# Tuning a minibinder against an SMP-30/gluconolactonase/LRE family protein

A proline, its rigid ring flanked by an arginine and an asparagine, marks one loop of the target, an SMP-30/gluconolactonase/LRE family protein from Hyphomicrobiales. A 63-residue minibinder with three helices is modelled against this loop and its neighbors. The structures and binding effects described here are computed, and however reasonable they look, none has been measured.

Target sequence (possibly one domain of the protein): MGMKFDVLLSAALKGESPVWDDRRNCVFFVDMGKPAVNSVRLDGSEFRSWPVPELAGSIGLGESGNLIVSQPKSLLVLNPETGRLRELVRVEGEPPENRLNDGKTGPDGAFWVGSMDTKRERRESIGSLFRVTGDGRITRVIERGMFVSNGLAWSPDHLTMYHSDSAGPWINRYDFSPATGAVTNPTRFAELSEQAGRPDGAACDIEGRYWSAGVSAGVINVFSPTGAILKTYPTEVTAPTMPAFCGENLDYLVVTSLPDRPNGRDIDGSLMIAKTDTRGAPVSRWKDR

Starting binder: GEAQIREAQRKARNMVAYYPEDSILRKQLIELLEQLKAATDPAEKARLVKEINLVMFYHLILN

Residues numbered up to 63 belong to the binder, except for the target's Lys14, and all higher numbers belong to the target. Initially, Tyr18 and Tyr19 rest against that proline, Pro262, while helix 3 supplies most of the remaining interface. Each mutant is compared with the parent, meaning the best design so far.

## 1. Position 37, helix 2

With glutamate in place of Lys37, the mutant comes out ahead in the prediction and becomes the parent. Neither side chain holds a contact with the target. Over in helix 1, however, Lys11 now lies against the target's Asn263 and makes a backbone hydrogen bond with it, and Asn14 hydrogen-bonds to it too. The charge reversal presumably acts indirectly, perhaps by changing how the helices settle.

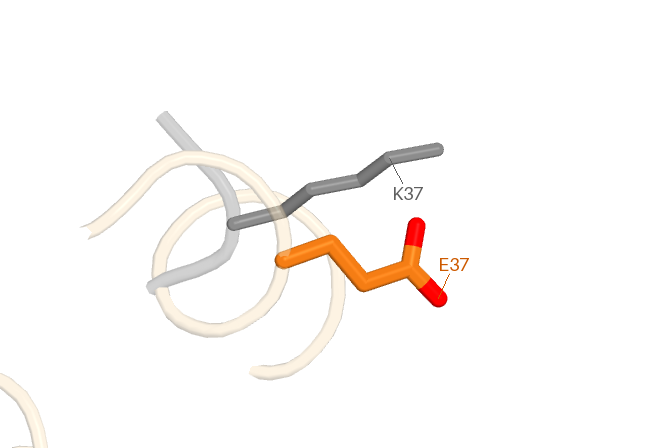
Glutamate (orange) in place of Lys37 (gray), with no target residue near enough to appear in the blue used for the target. Each close-up shows one of several predicted models, with close polar atoms joined by dashes; a bond that most other predictions lack is treated as absent in the text.

## 2. Position 51, helix 3

Leucine in place of Glu51 is expected to give a far weaker binder. The glutamate forms a salt bridge with the target's Arg123, whereas leucine only grazes it and offers no countercharge. The contacts of Lys11 and Asn14 with Asn263 also disappear. New nonpolar contacts, Tyr19 with Pro262 and Leu60 with Val215, apparently cannot compensate.

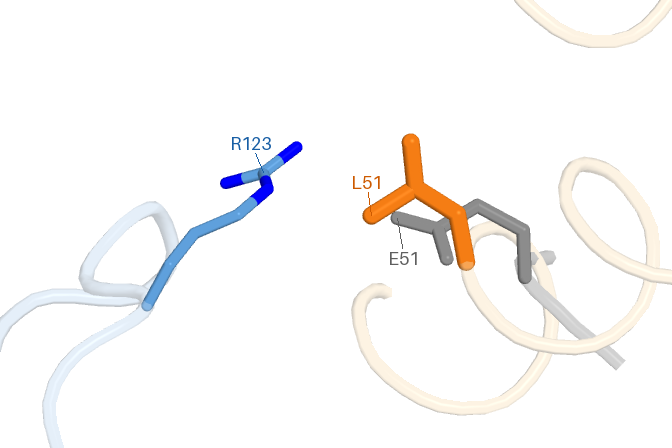
Leucine in place of Glu51, beside the target's Arg123.

## 3. Position 17, helix 1

The mutant carrying glutamate in place of Ala17 falls behind in the prediction. Position 17 makes no lasting contact with the target in either form. Tyr19 gains Pro262 and Leu60 gains Arg261, but Lys11 and Asn14 let go of Asn263. A larger, charged residue may disturb the seating of helix 1, though the contacts do not show how.

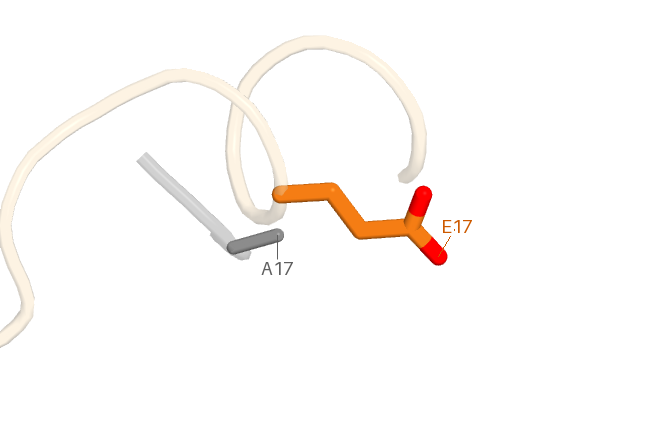
Glutamate in place of Ala17, with no target residue close enough to draw.

## 4. Position 60, helix 3

Lysine in place of Leu60 comes out about level in the prediction, so the parent stays. Leucine nestles against the target's Ala239, Leu258 and Asp260. Lysine gives up Ala239, but keeps the other contacts and adds a salt bridge with Asp260. Elsewhere, Met15 leaves Pro262. The new charge pair seems roughly to offset the lost packing.

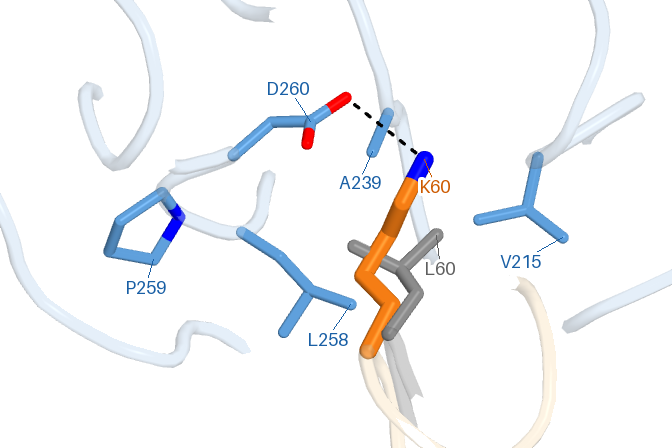
Lysine in place of Leu60, among the target's Val215, Ala239, Leu258, Pro259 and Asp260.

## 5. Position 10, helix 1

A weaker binder is expected with tyrosine in place of Arg10. Both side chains merely brush the target's Asn263, so the differences lie elsewhere. Lys11 loses its hold on Asn263 and Asn53 its hydrogen bond to Glu194, while Leu60 picks up Arg261. Arginine may help to position its neighbors in a way that an aromatic ring does not.

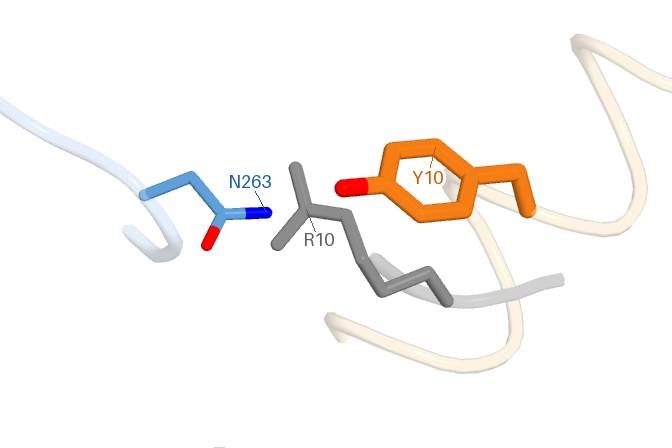
Tyrosine in place of Arg10, near the target's Asn263.

## 6. Position 60, helix 3

Phenylalanine in place of Leu60 leaves the mutant behind in the prediction. Of leucine's partners on the target, the ring keeps Asp260 but loses Ala239 and Leu258. Being hydrophobic is evidently not enough here. The flat, rigid ring probably fits less well than a pliable aliphatic chain, and unlike lysine it brings no salt bridge in exchange.

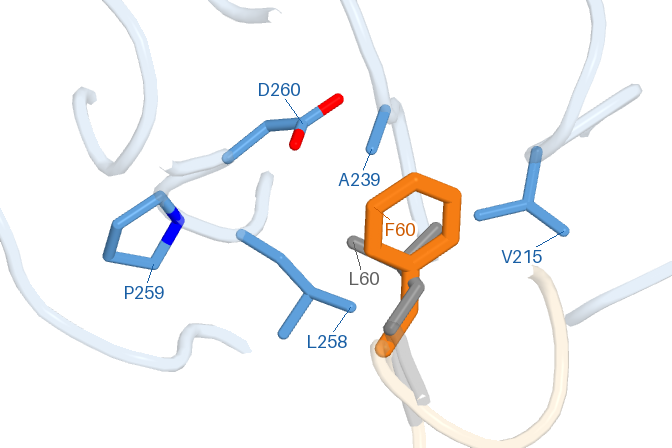
Phenylalanine in place of Leu60, with the target's Val215, Ala239, Leu258, Pro259 and Asp260.

## 7. Position 10, helix 1

With alanine in place of Arg10, the design is expected to bind more weakly. The faint touch on the target's Asn263 vanishes, along with the contacts that Lys11 and Asn14 make there. Glu51 gains a salt bridge with Arg120, Tyr19 meets Pro262 and Leu60 meets Val215, yet these do not rescue it. Since both a small and a bulky replacement loosen the grip on Asn263, arginine's charge or reach may be what matters.

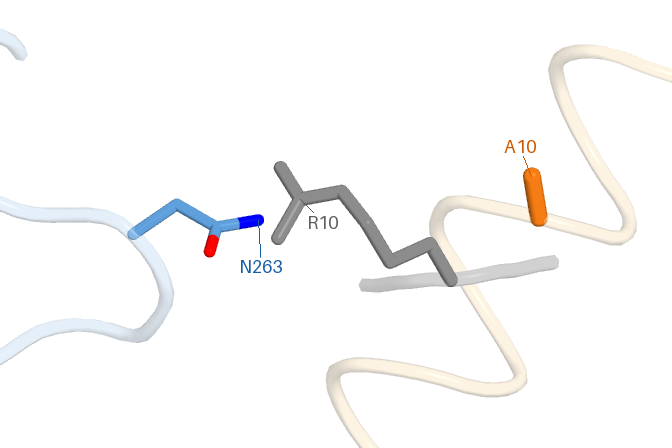
Alanine in place of Arg10, near the target's Asn263.

## 8. Position 51, helix 3

Aspartate in place of Glu51 comes out behind in the prediction. The charge is preserved, but the side chain is one methylene shorter and the salt bridge with the target's Arg123 is gone. Asn53 also releases Glu194, and Leu62 and Asn63 release Arg120, which hydrogen-bonds to Gln28 instead. Taken with the leucine mutant, this suggests that the position needs both negative charge and length.

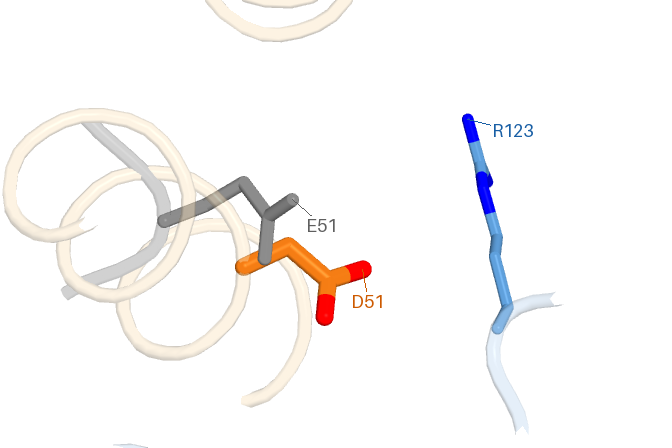
Aspartate in place of Glu51, with the target's Arg123.

## 9. Position 63, the C-terminus

The prediction is essentially unchanged by tyrosine in place of Asn63, and the parent is retained. The backbone hydrogen bond with the target's Lys14 survives the exchange. Asparagine's hydrogen bond to Arg120 is lost, as is Leu62's contact with that arginine. The terminal side chain therefore seems to contribute little on balance.

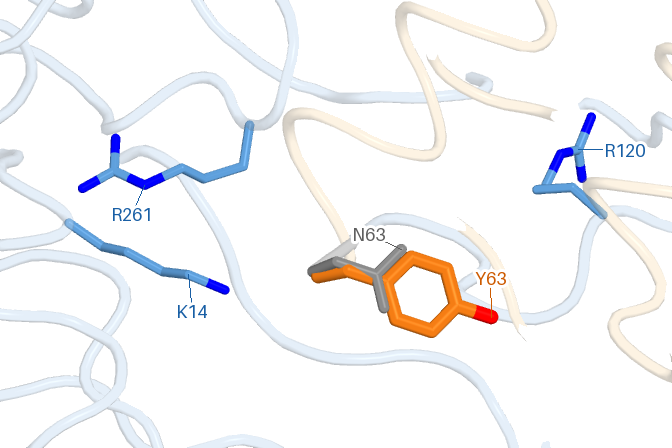
Tyrosine in place of Asn63, with the target's Lys14, Arg120 and Arg261.

## 10. Position 62, helix 3

Arginine in place of Leu62 is expected to make a weaker binder. Leucine lies against the target's Thr118 and Arg120. Arginine abandons both, forming a backbone hydrogen bond with Lys14 and a hydrogen bond to the backbone of Asp260. Tyr58 loses Val148, and Asn63 loses Arg120. The new polar bonds appear to be a poor trade for nonpolar packing, and Arg120 may repel the added positive charge.

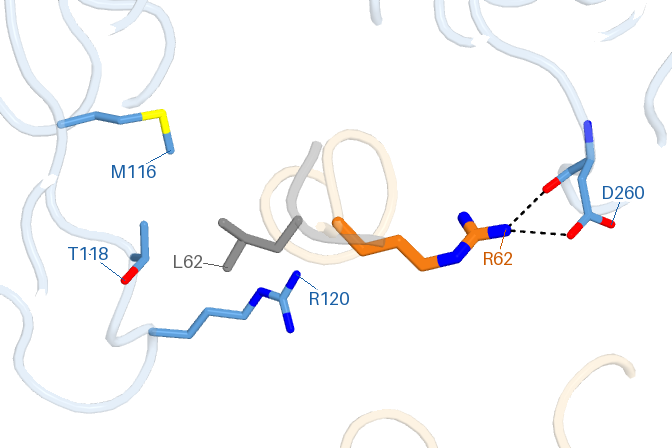
Arginine in place of Leu62, with the target's Met116, Thr118, Arg120 and Asp260.

## 11. Position 4, helix 1

The mutant with proline in place of Gln4 is expected to be a stronger binder and becomes the parent, keeping Glu37. Glutamine only skims the target's Gln195, and proline has no persistent contact at all. Elsewhere, Ile24 settles against Arg120, while Asn63 loses its hydrogen bond to that residue. Proline is often tolerated near the start of a helix and may stiffen this end, but the contacts alone do not explain the gain.

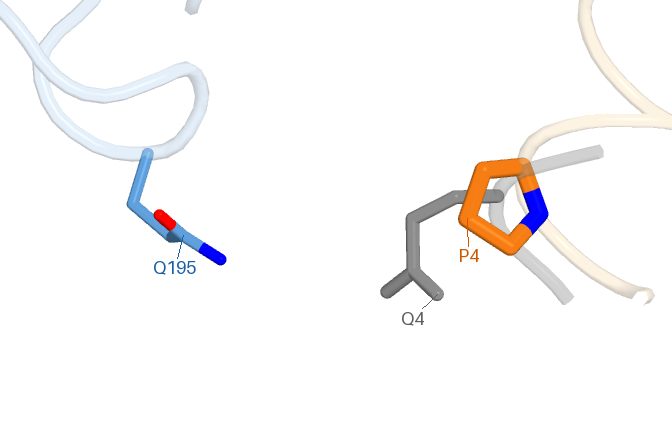
Proline in place of Gln4, near the target's Gln195.

## 12. Position 62, helix 3

Histidine in place of Leu62 puts the design behind in the prediction. The ring still touches the target's Thr118 and Arg120, but Ile24 parts from Arg120, and Tyr58 from Val148 and Ala167. Both polar replacements at position 62 thus pull Tyr58 off Val148, suggesting that leucine helps to seat the preceding turn of the helix.

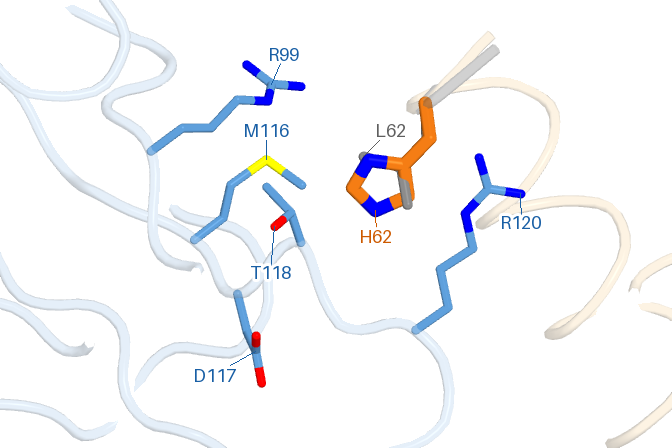
Histidine in place of Leu62, with the target's Arg99, Met116, Asp117, Thr118 and Arg120.

## 13. Position 61, helix 3

With valine in place of Ile61, a weaker binder is expected. Isoleucine reaches the target's Val148, whereas valine, one carbon smaller, makes only glancing contact with Arg99 and Met116. Tyr58 gains Arg120 as Ile24 loses it. Both residues are branched and nonpolar, so the likely difference is reach.

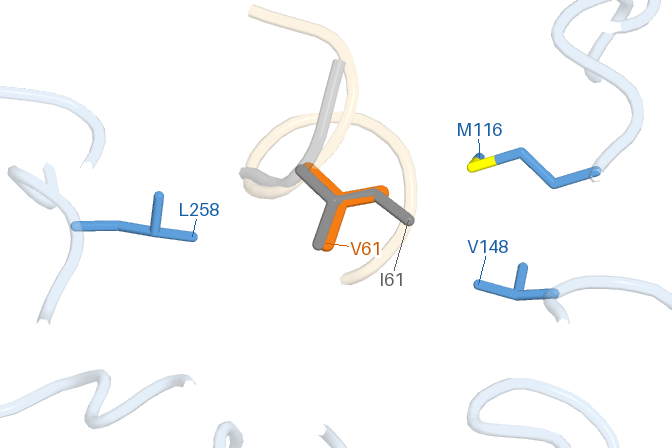
Valine in place of Ile61, with the target's Met116, Val148 and Leu258.

## 14. Position 18, helix 1

Leucine in place of Tyr18 comes out behind in the prediction. Tyrosine spans the target's Arg261 and Pro262, but leucine covers only the proline. Tyr19 also loses its hydrogen bond to the backbone of Arg261, and Ile24 leaves Arg120. Aromatic rings pair well with both arginine and proline, which may be why a smaller aliphatic group does not suffice.

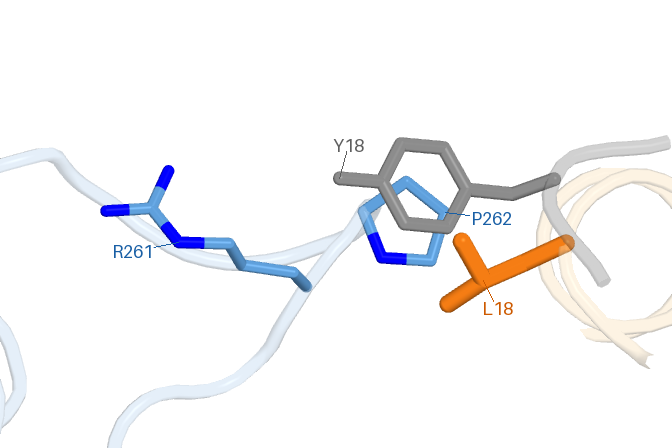
Leucine in place of Tyr18, against the target's Arg261 and Pro262.

## 15. Position 60, helix 3

The design with aspartate in place of Leu60 is expected to be a weaker binder. Aspartate forms a salt bridge with the target's Arg261, but surrenders Ala239, Leu258 and Asp260. Tyr18 and Tyr19 lose their hold on Arg261, and Ile24 on Arg120. Gains by Tyr19 at Pro262, Leu54 at Ala167 and the Ile61 backbone at Lys14 fall short. Lysine probably fares better here because its long chain still lies against Leu258 and its charge complements Asp260.

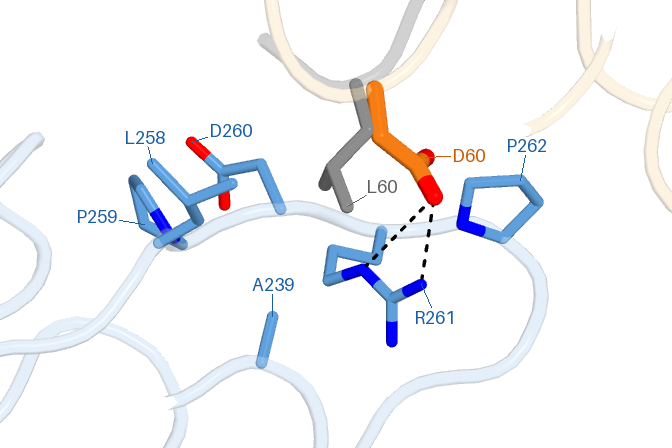
Aspartate in place of Leu60, with the target's Ala239, Leu258, Asp260 and Arg261.

## 16. Position 28, helix 2

With histidine in place of Gln28, the mutant comes out behind in the prediction. Glutamine lightly touches the target's Arg120, Glu121 and Arg123, and histidine keeps none of these contacts. Ile24 loses Arg120, Leu60 loses Ala239, and Tyr19 no longer bonds to the backbone of Arg261. A flexible amide may suit this charged loop better than a ring, although the distant losses have no clear cause.

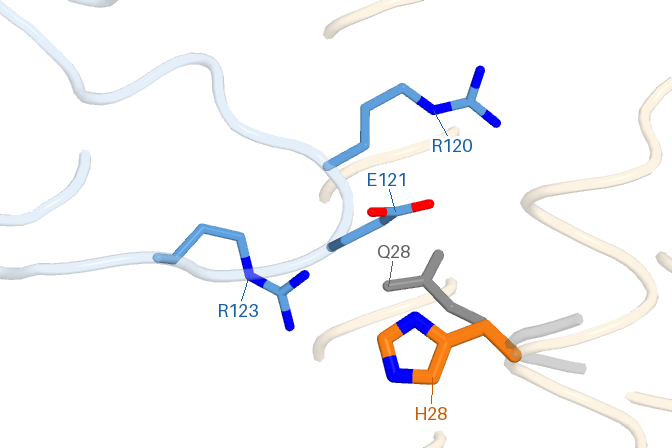
Histidine in place of Gln28, near the target's Arg120, Glu121 and Arg123.

## The resulting design

The best design is mutant 11, with proline in place of Gln4 and glutamate in place of Lys37. It comes out far ahead of the starting binder in the prediction, and its interface is modelled with confidence, although neither new side chain holds a contact with the target.

Final binder: GEAPIREAQRKARNMVAYYPEDSILRKQLIELLEQLEAATDPAEKARLVKEINLVMFYHLILN

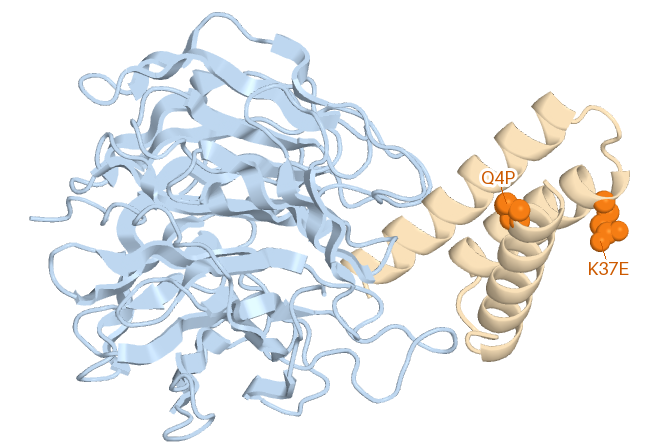
The final complex, with the target in pale blue, the binder in pale orange and the mutated side chains, Pro4 and Glu37, as orange spheres.

## What the target asks of a binder

The predictions favor a largely nonpolar end to helix 3. Phe57 covers the target's Ser166, Ala167, Arg198 and Val215, and Tyr58 covers Arg123, Val148 and Ala167, though neither is mutated here. Position 61 prefers isoleucine's reach to Val148, and position 62 prefers leucine against Thr118 and Arg120. Position 60 accepts a flexible aliphatic chain, leucine or lysine, beside Leu258 and Asp260. The terminal residue bonds to the target's Lys14 through its backbone and can be asparagine or tyrosine.

Along the target's Arg261–Asn263 loop, the models favor an aromatic ring at position 18, with Tyr19 bonding to the backbone and Lys11 and Asn14 engaging Asn263. Across the site, Asp22 forms a salt bridge with Arg120 and Ile24 rests against it. Glutamate is preferred at position 51, although its salt bridge with Arg123 is not among the final model's main contacts.

The predictions argue against removing or shortening that glutamate, shrinking Tyr18 or Ile61, and placing phenylalanine or aspartate at position 60 or polar residues at 62. They also favor keeping Arg10, Ala17 and Gln28, which hardly meet the target but whose replacement disturbs contacts elsewhere.